Q: The target is a DUF1579 domain-containing protein from Enteractinococcus helveticum.

Target sequence: MRNEFLEKFGVLIGHWDMMLSDAWFLEPRDTEVQGAATFEWIRDAFIGMRSQLGGEPSYDLMIGYSDARQSYIALYHDERGVSRVFNMTFEGATWNLWRDDPDFYQRFIADVRGEEIAGRWEASEDQGKTWRKDYDLTFRRTVEH

Starting antibody Fv, with heavy (HC) and light (LC) chains each numbered sequentially: VH: EVQLQQSGAELVKPGASVKLSCTASGFTYDIQITHWVKQRPEQGLEWIGRIVANFGNIKYDPKFQGKATITADTSSNSAYLQLSSLTSEDTAVYYCSRPMGDFGLRYWGQGTLVTVSA VL: DIQMTQSPSSLSASLGGKVTITCKASQDIDSYLAWYQHKPGKGPRLLIHYASTLAPGIPSRFSGSGSGRDYSFSISNLEPEDIATYYCLQEYSGYTFGGGTKLEIK

This is the structural model for those sequences.
Amino acid sequence: MRNEFLEKFGVLIGHWDMMLSDAWFLEPRDTEVQGAATFEWIRDAFIGMRSQLGGEPSYDLMIGYSDARQSYIALYHDERGVSRVFNMTFEGATWNLWRDDPDFYQRFIADVRGEEIAGRWEASEDQGKTWRKDYDLTFRRTVEH
Amino acid sequence: EVQLQQSGAELVKPGASVKLSCTASGFTYDIQITHWVKQRPEQGLEWIGRIVANFGNIKYDPKFQGKATITADTSSNSAYLQLSSLTSEDTAVYYCSRPMGDFGLRYWGQGTLVTVSA
Amino acid sequence: DIQMTQSPSSLSASLGGKVTITCKASQDIDSYLAWYQHKPGKGPRLLIHYASTLAPGIPSRFSGSGSGRDYSFSISNLEPEDIATYYCLQEYSGYTFGGGTKLEIK
């Protein structure tokens, strides 16, 4: 029996081609980086995500519901050994992740529409007064043949 | 606090190579970019190049193509500048720098003096 | 290659006064220009980015303006600590420093 709190995130389940684009830090600015992500149920209780960009492992998420906070969280890990806790919502077609931690503020804002997730990562060094896009990140369901 | 610590001064002979290091502490931003900048006596600053460690994306100023090799090691939060076939024109102070977001080159190392002398 | 022409190469001014330094790019750089202060024995210090935005911790007596190819940097209410060399840096395509401006306080 699947975790009912996470059923609305079931739209994420599956295999996706990823594209990083419009990154301020890549030159030329139209440089694109291809990748892939897989979202899967973990013991019907959580949703796990694994990803790669440019042929290298990127980051993983473990998505769950916090009963104590009555809200969703995503546990983030990457190959540097960095761990982060994101707050998460999915309202209408809009999927948001954010954290307001002492090092810097960070968010992912995306629209989820069937075969496509169109999102962007942003950061703030001034505690959310100004935000700057780091890059666009889009997901398109992988066509299996 | 973010700090960029550069390796110590070098005294080297013409024709040799040298490898300089820059290690960040307190830097947790996801996009790890290191720039290298040259400052010769009585000369201004010159941009050498930069590496985006996350993707191995490297760009050099054309003047330094073949002279400089920039590398990085994300596990140690370090970047390196190798200078080859040293001449007296390579005698300079070399700085590393890292941006945080697209807000300019915010963090700077203390500089490494390289002296090329027979 | 984008070339940067910085003027003047040196300046002498009085305490409490105001100075203005200019940089001209060889092409439109869409405000991707920063200003740095450099003192002997220390690394450069970011003062202004994106033509006019003060970096964190920089006093408002530093200012920047301009667009396209033409950019200006000003220091008002000059203090002894402002003795330094100042550089513009274009960040639009590659990275190019201006030639620098040595500032002396008389």
């Amino acid at each position: 029996m699947r975790n009912e709190f996470l059923e609305k995130f079931g739209v994420l389940i599956g295999h996706w081609d990823m594209m990083l684009s419009d990154a301020w830090f890549l030159e030329p600015r139209d440089t694109e980086v291809q990748g892939a992500a897989t979202f899967e149920w973990i013991r019907d209780a959580f949703i796990g995500m694994r990803s790669q960009l440019g042929g290298e492992p990127s980051y993983d998420l473990m998505i769950g519901y916090s009963d104590a906070r009555q809200s969703y969280i995503a546990l983030y890990h990457d190959e540097r050994g960095v761990s982060r806790v994101f707050n998460m919502t999915f309202e209408g077609a809009t999927w948001n992740l954010w954290r307001d931690d002492p090092d810097f503020y960070q968010r992912f804002i995306a629209d989820v529409r069937g075969e496509e997730i169109a999102g962007r990562w942003e950061a703030s060094e001034d505690q959310g007064k100004t935000w700057r896009k780091d890059y666009d990140l889009t997901f398109r369901r992988t066509v299996e043949h | 606090e973010v700090q960029l610590q550069q390796s110590g001064a070098e005294l080297v002979k013409p024709g040799a190579s040298v490898k300089l290091s820059c290690t960040a502490s307190g830097f947790t931003y996801d996009i790890q970019i290191t720039h290298w900048v040259k400052q010769r006596p009585e000369q201004g600053l010159e941009w050498i190049g930069r590496i985006v460690a996350n993707f191995g994306n490297i760009k050099y100023d054309p003047k330094f193509q073949g002279k400089a090799t920039i590398t990085a090691d994300t596990s140690s939060n370090s970047a390196y500048l190798q200078l080859s076939s040293l001449t007296s024109e390579d005698t300079a102070v070399y700085y590393c720098s890292r941006p945080m977001g697209d807000f300019g080159l915010r963090y700077w190392g203390q500089g490494t003096l390289v002296t090329v002398s027979a | 290659d984008i070339q940067m022409t910085q003027s003047p190469s040196s300046l002498s001014a009085s305490l409490g006064g105001k100075v203005t330094i200019t940089c001209k790019a060889s092409q439109d750089i869409d405000s991707y220009l920063a200003w740095y202060q450099h003192k002997p024995g220390k690394g450069p210090r970011l003062l202004i980015h994106y033509a006019s935005t003060l970096a964190p911790g920089i006093p408002s007596r530093f200012s920047g303006s301009g667009s396209g190819r033409d950019y200006s940097f000003s220091i008002s209410n000059l203090e002894p600590e402002d003795i330094a060399t100042y550089y513009c840096l274009q960040e639009y395509s590659g990275y190019t420093f201006g030639g620098g401006t040595k500032l002396e306080i008389k």

A: All structures and binding outcomes here are computed, not measured.

Q: What happens with HC Asp30 to Ser plus LC Tyr92 to Phe?

A: The variant underperforms badly in silico. In CDR-H1, Asp30 forms salt bridges with target Arg80 and Arg84, whereas Ser only hydrogen-bonds to target Tyr76 and Arg84. LC Tyr92 merely grazes the target, so the lost charge is the likelier cause, though neither substitution is tested alone.

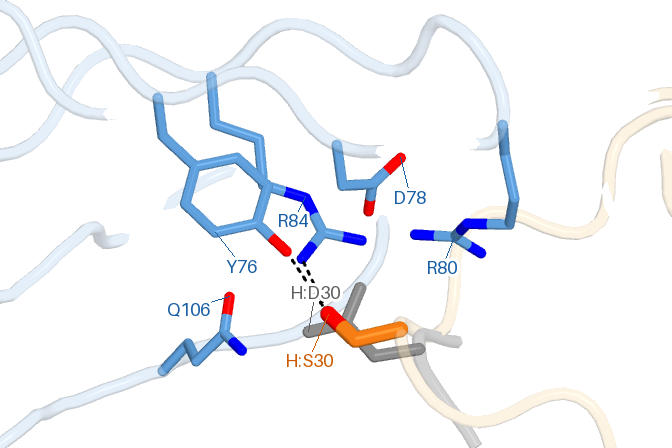
HC Asp30 to Ser near target Arg80 and Arg84, with the old side chain gray, the new one orange and target residues blue. These views use one predicted model apiece and draw its polar contacts as dashes; the description keeps to bonds found in a majority of the models.

Q: And HC Ile33 to Tyr with HC Asp102 to Asn?

A: This pair underperforms the parent sequence in silico. Tyr33 still lies against target Trp24 and Phe25, but neutral Asn102 in CDR-H3 gives up the salt bridge to target Arg132. Either substitution could be responsible.

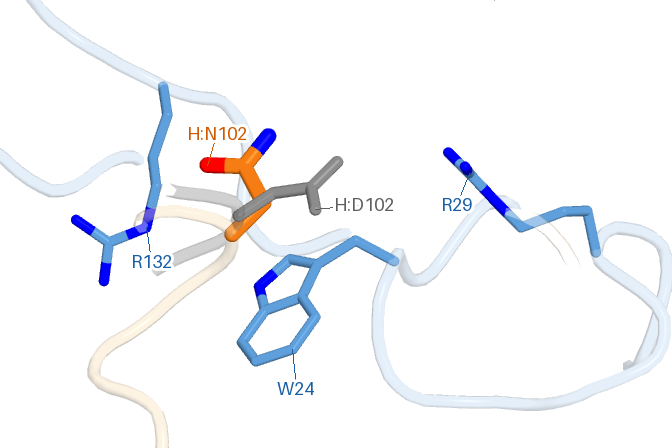
HC Asp102 to Asn, with target Trp24, Arg29 and Arg132.

Q: How does HC Tyr29 to Leu fare?

A: It falls far behind in silico. Tyr29 rests against target Trp24, Phe104 and Asp134, and hydrogen-bonds to Asp134. Leu, lacking the ring and hydroxyl, keeps only the backbone hydrogen bond to target Arg80. Contacts from HC Thr28, Asp102 and Arg106 also vanish, suggesting that the tyrosine steadies the wider interface.

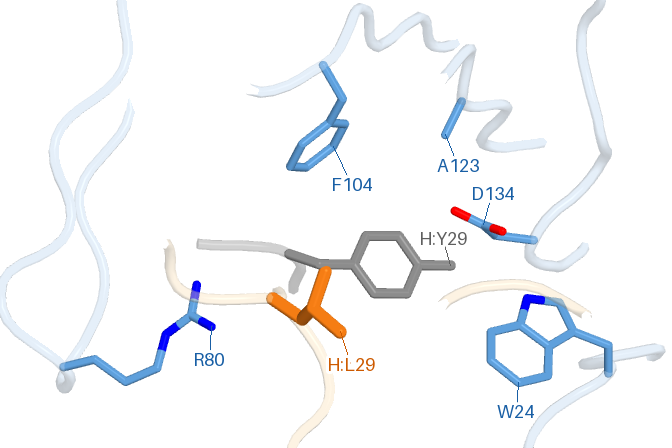
HC Tyr29 to Leu, with target Trp24, Phe104 and Asp134.

Q: What about HC Ile31 to Leu?

A: In silico, it underperforms. Both isomers touch target Phe25, and HC Asp102 loses its packing against target Arg132. The contacts offer no clear explanation.

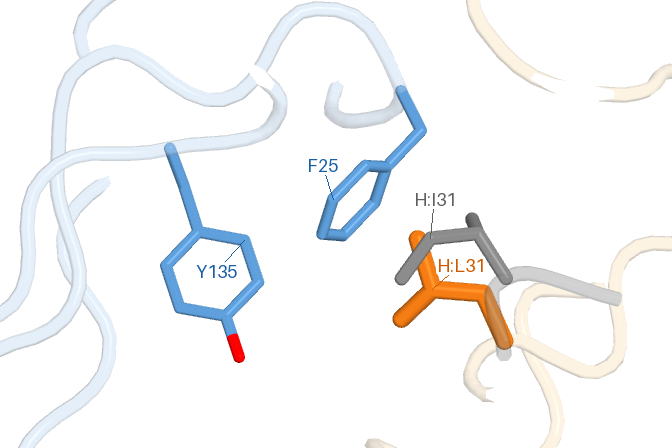
HC Ile31 to Leu, with target Phe25 and Tyr135.

Q: What does HC Phe55 to Lys do?

A: It underperforms by a wide margin in silico. In CDR-H2, Phe55 covers target Leu20, Phe25 and Val33, while Lys only brushes target Glu56. A charged side chain probably suits this hydrophobic patch poorly.

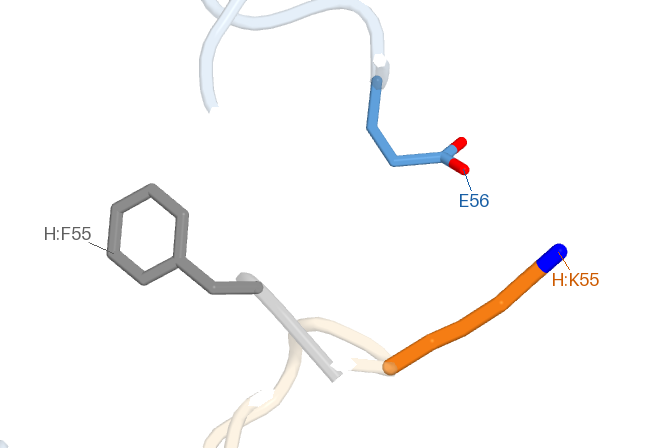
HC Phe55 to Lys near target Glu56, with the old binder overlaid on the new pose.

Q: And HC Ile33 to Phe?

A: The variant heavily underperforms in silico. Ile33 nestles against target Trp24 and Phe25, but with Phe the complex cannot be placed reliably. Tyr retains that packing, so bulk alone is an unconvincing explanation.

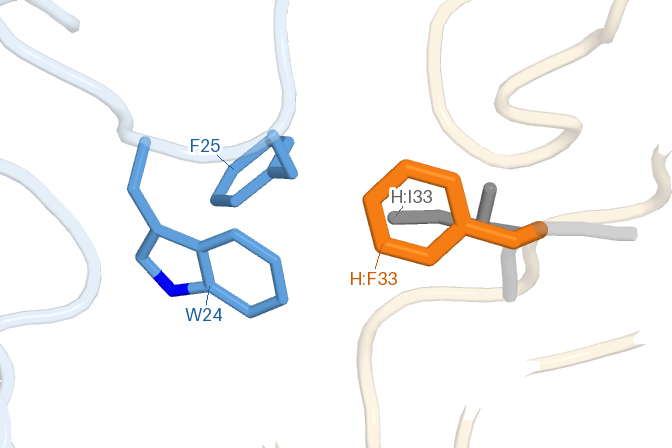
HC Ile33 to Phe, with target Trp24 and Phe25.

Q: How about HC Asp102 to Glu?

A: It outperforms in silico and joins the parent sequence. Glu still touches target Trp24, but its salt bridge goes to target Arg29 rather than Arg132. Target Arg132 instead hydrogen-bonds to HC Tyr29 and the HC Met100 backbone. The longer acid may allow a better arrangement around both arginines.

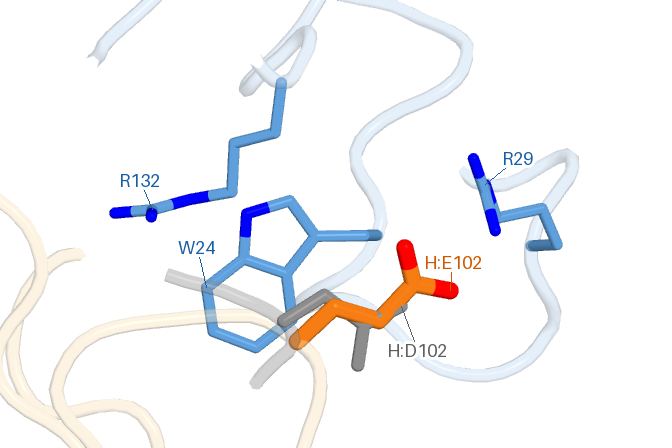
HC Asp102 to Glu, with target Trp24, Arg29 and Arg132.

Q: What comes of HC Asp30 to Asn with HC Ile31 to Val?

A: Together they underperform in silico. Asn30 hydrogen-bonds to target Arg84 but loses the salt bridges and the hydrogen bond to target Gln106. Val31 still meets target Phe25. The missing charge is again suspect, although the smaller Val may contribute.

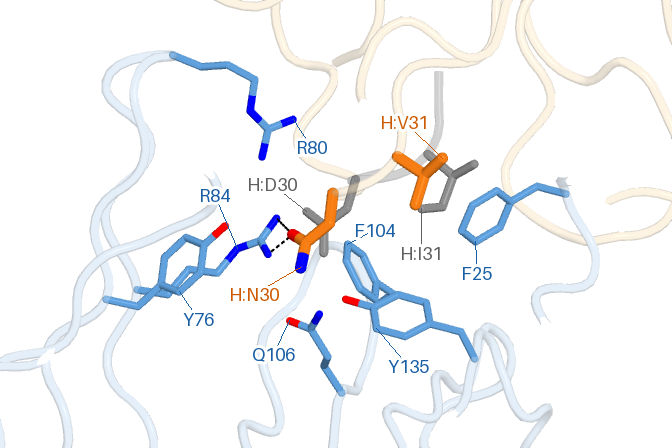
HC Asp30 to Asn and Ile31 to Val, with target Phe25, Arg80 and Arg84.

Q: And HC Phe55 to Ile?

A: It roughly matches the parent sequence in silico and is not kept. Ile holds on to target Phe25 and Val33 while releasing Leu20 and Leu26, and HC Ile31 picks up target Tyr135. Given the Lys result, hydrophobicity seems to matter more here than aromaticity.

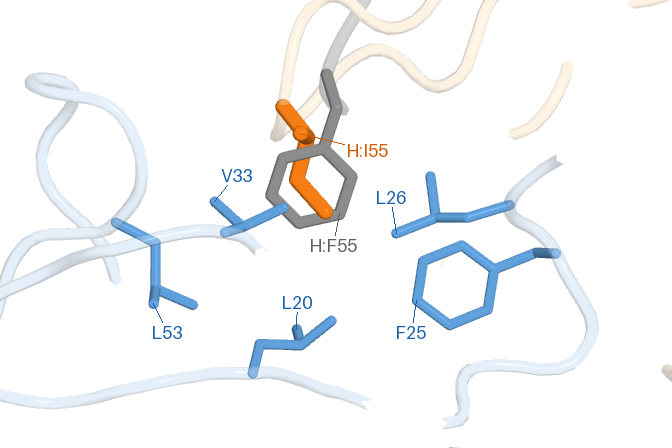
HC Phe55 to Ile, with target Leu20, Phe25, Leu26 and Val33.

Q: What happens with HC Gly101 to Ile?

A: This variant outperforms in silico and becomes the parent sequence. Gly hardly reaches the target, whereas Ile lies against target Ala123, Ser124, Glu125 and Arg132, with a backbone hydrogen bond to target Trp24. The new side chain probably fills unused space, outweighing losses such as the salt bridge from HC Arg50 to target Glu27.

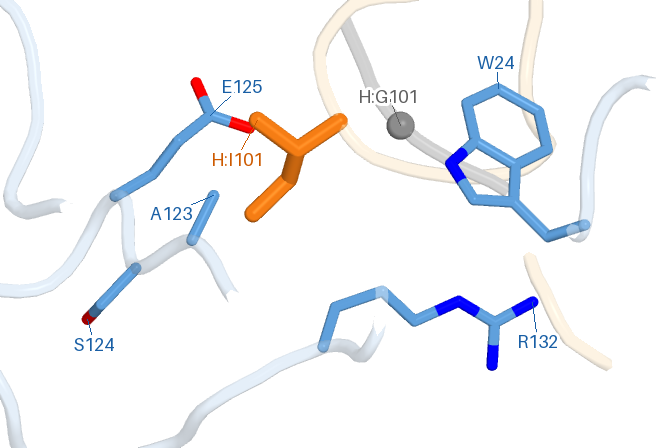
HC Gly101 to Ile, with target Trp24, Ala123, Ser124, Glu125 and Arg132.

Q: How do HC Ile101 to Leu and LC Ser93 to Arg fare?

A: The combination underperforms in silico. Leu keeps much of the packing, but its backbone hydrogen bond moves from target Trp24 to Arg132. In CDR-L3, Arg93 loses serine's hydrogen bond to target Glu27 and forms no salt bridge in return. Their effects cannot be separated.

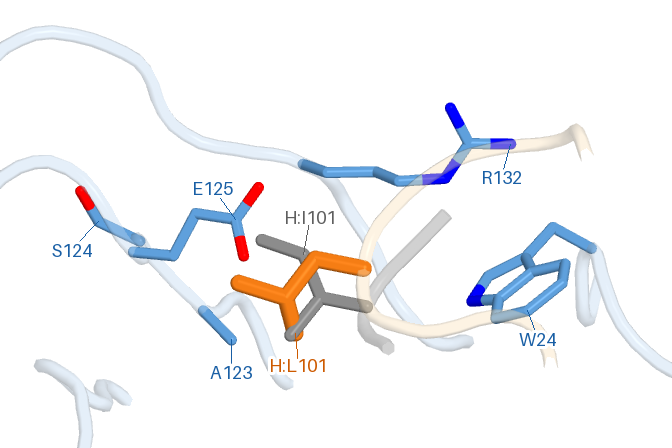
HC Ile101 to Leu, with target Trp24, Glu125 and Arg132.

Q: What about HC Asp30 to Ser with LC Tyr32 to Ala?

A: In silico, it underperforms severely. Ser30 hydrogen-bonds to target Arg84 and Gln106 but cannot replace the salt bridges. Ala32 removes a faint contact with target Arg29, and HC Ile101 loses its hydrogen bond to target Trp24. Every variant lacking Asp30 does worse, which implicates its charge, though each carries another substitution.

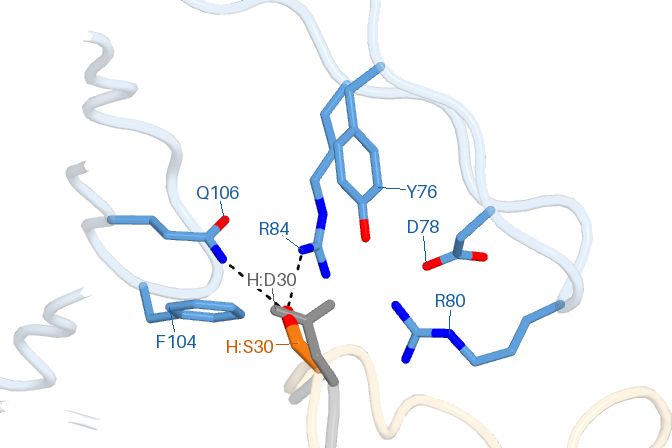
HC Asp30 to Ser, with target Arg80, Arg84 and Gln106.

Q: And HC Thr28 to Tyr?

A: It underperforms the parent sequence in silico. Thr28 touches and hydrogen-bonds to target Asp103, while its backbone bonds to target Arg80 and Arg84. Tyr retains only the Arg84 bond, perhaps because its ring is too large for this polar spot.

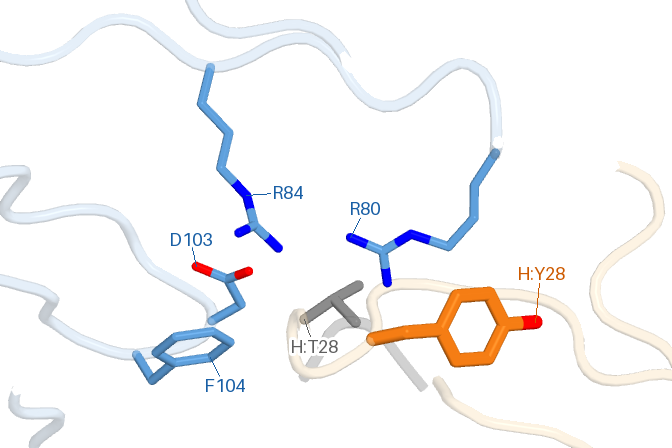
HC Thr28 to Tyr, with target Arg80, Arg84 and Asp103.

Q: What do HC Asn57 to Gln and LC Ser93 to Asn do?

A: The pair outperforms in silico, and both are kept. Gln57 preserves the contact with target Leu26 and the hydrogen bond to the target Glu27 backbone, and now also leans on Glu27. Asn93 loses serine's hydrogen bond to that residue. HC Arg50 replaces HC Lys59 as its salt-bridge partner, and HC Glu102 pairs with target Arg132. Neither substitution can be credited alone.

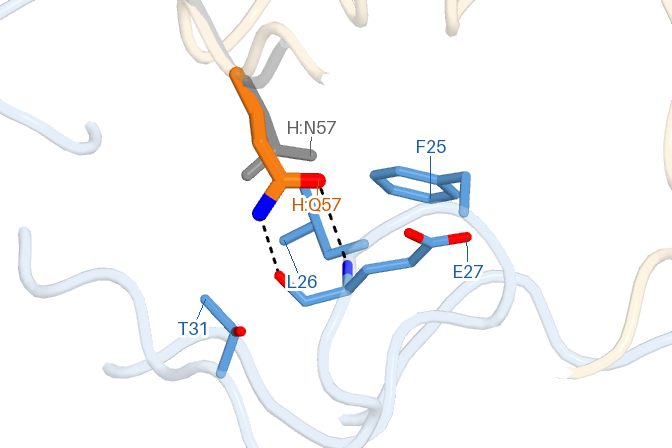
HC Asn57 to Gln, with target Leu26 and Glu27.

Q: Which design is best overall?

A: The one carrying HC Asn57 to Gln, HC Gly101 to Ile, HC Asp102 to Glu and LC Ser93 to Asn. It far outperforms the starting design in silico, with a confidently predicted interface.

Its sequence is: VH: EVQLQQSGAELVKPGASVKLSCTASGFTYDIQITHWVKQRPEQGLEWIGRIVANFGQIKYDPKFQGKATITADTSSNSAYLQLSSLTSEDTAVYYCSRPMIEFGLRYWGQGTLVTVSA VL: DIQMTQSPSSLSASLGGKVTITCKASQDIDSYLAWYQHKPGKGPRLLIHYASTLAPGIPSRFSGSGSGRDYSFSISNLEPEDIATYYCLQEYNGYTFGGGTKLEIK

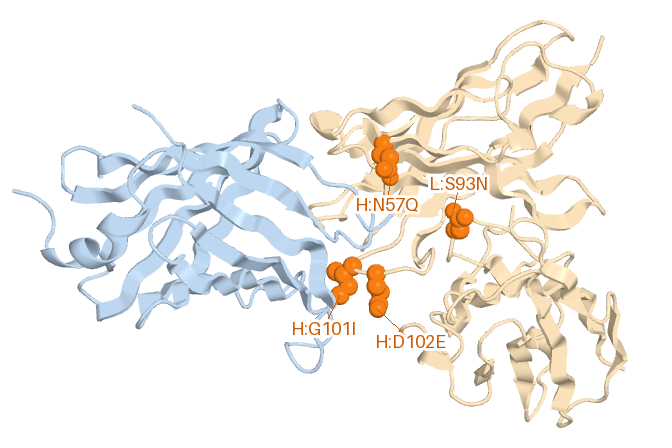
The final complex, with the target pale blue, the binder pale orange and substituted side chains as orange spheres.

Q: What does this target want from a binder?

A: The predictions favor an interface carried by the heavy chain. In CDR-H1, they favor small, polar Thr28 beside target Asp103, Tyr29 against target Phe104 and Asp134, and acidic Asp30 facing target Arg80 and Arg84. The target's Trp24 and Phe25 patch suits Ile at HC 31 and 33, and a hydrophobic residue, Phe or Ile, at HC 55. In CDR-H3, Ile101 covers target Ala123 to Glu125, and Glu102 supplies an acid near target Arg29 and Arg132. HC Gln57 by target Glu27 is favored in combination with LC Asn93.

The predictions argue against neutralizing HC 30 or 102, although that evidence comes from paired substitutions. They also disfavor Tyr at HC 28, Leu at HC 29 or 31, aromatic rings at HC 33 and Lys at HC 55.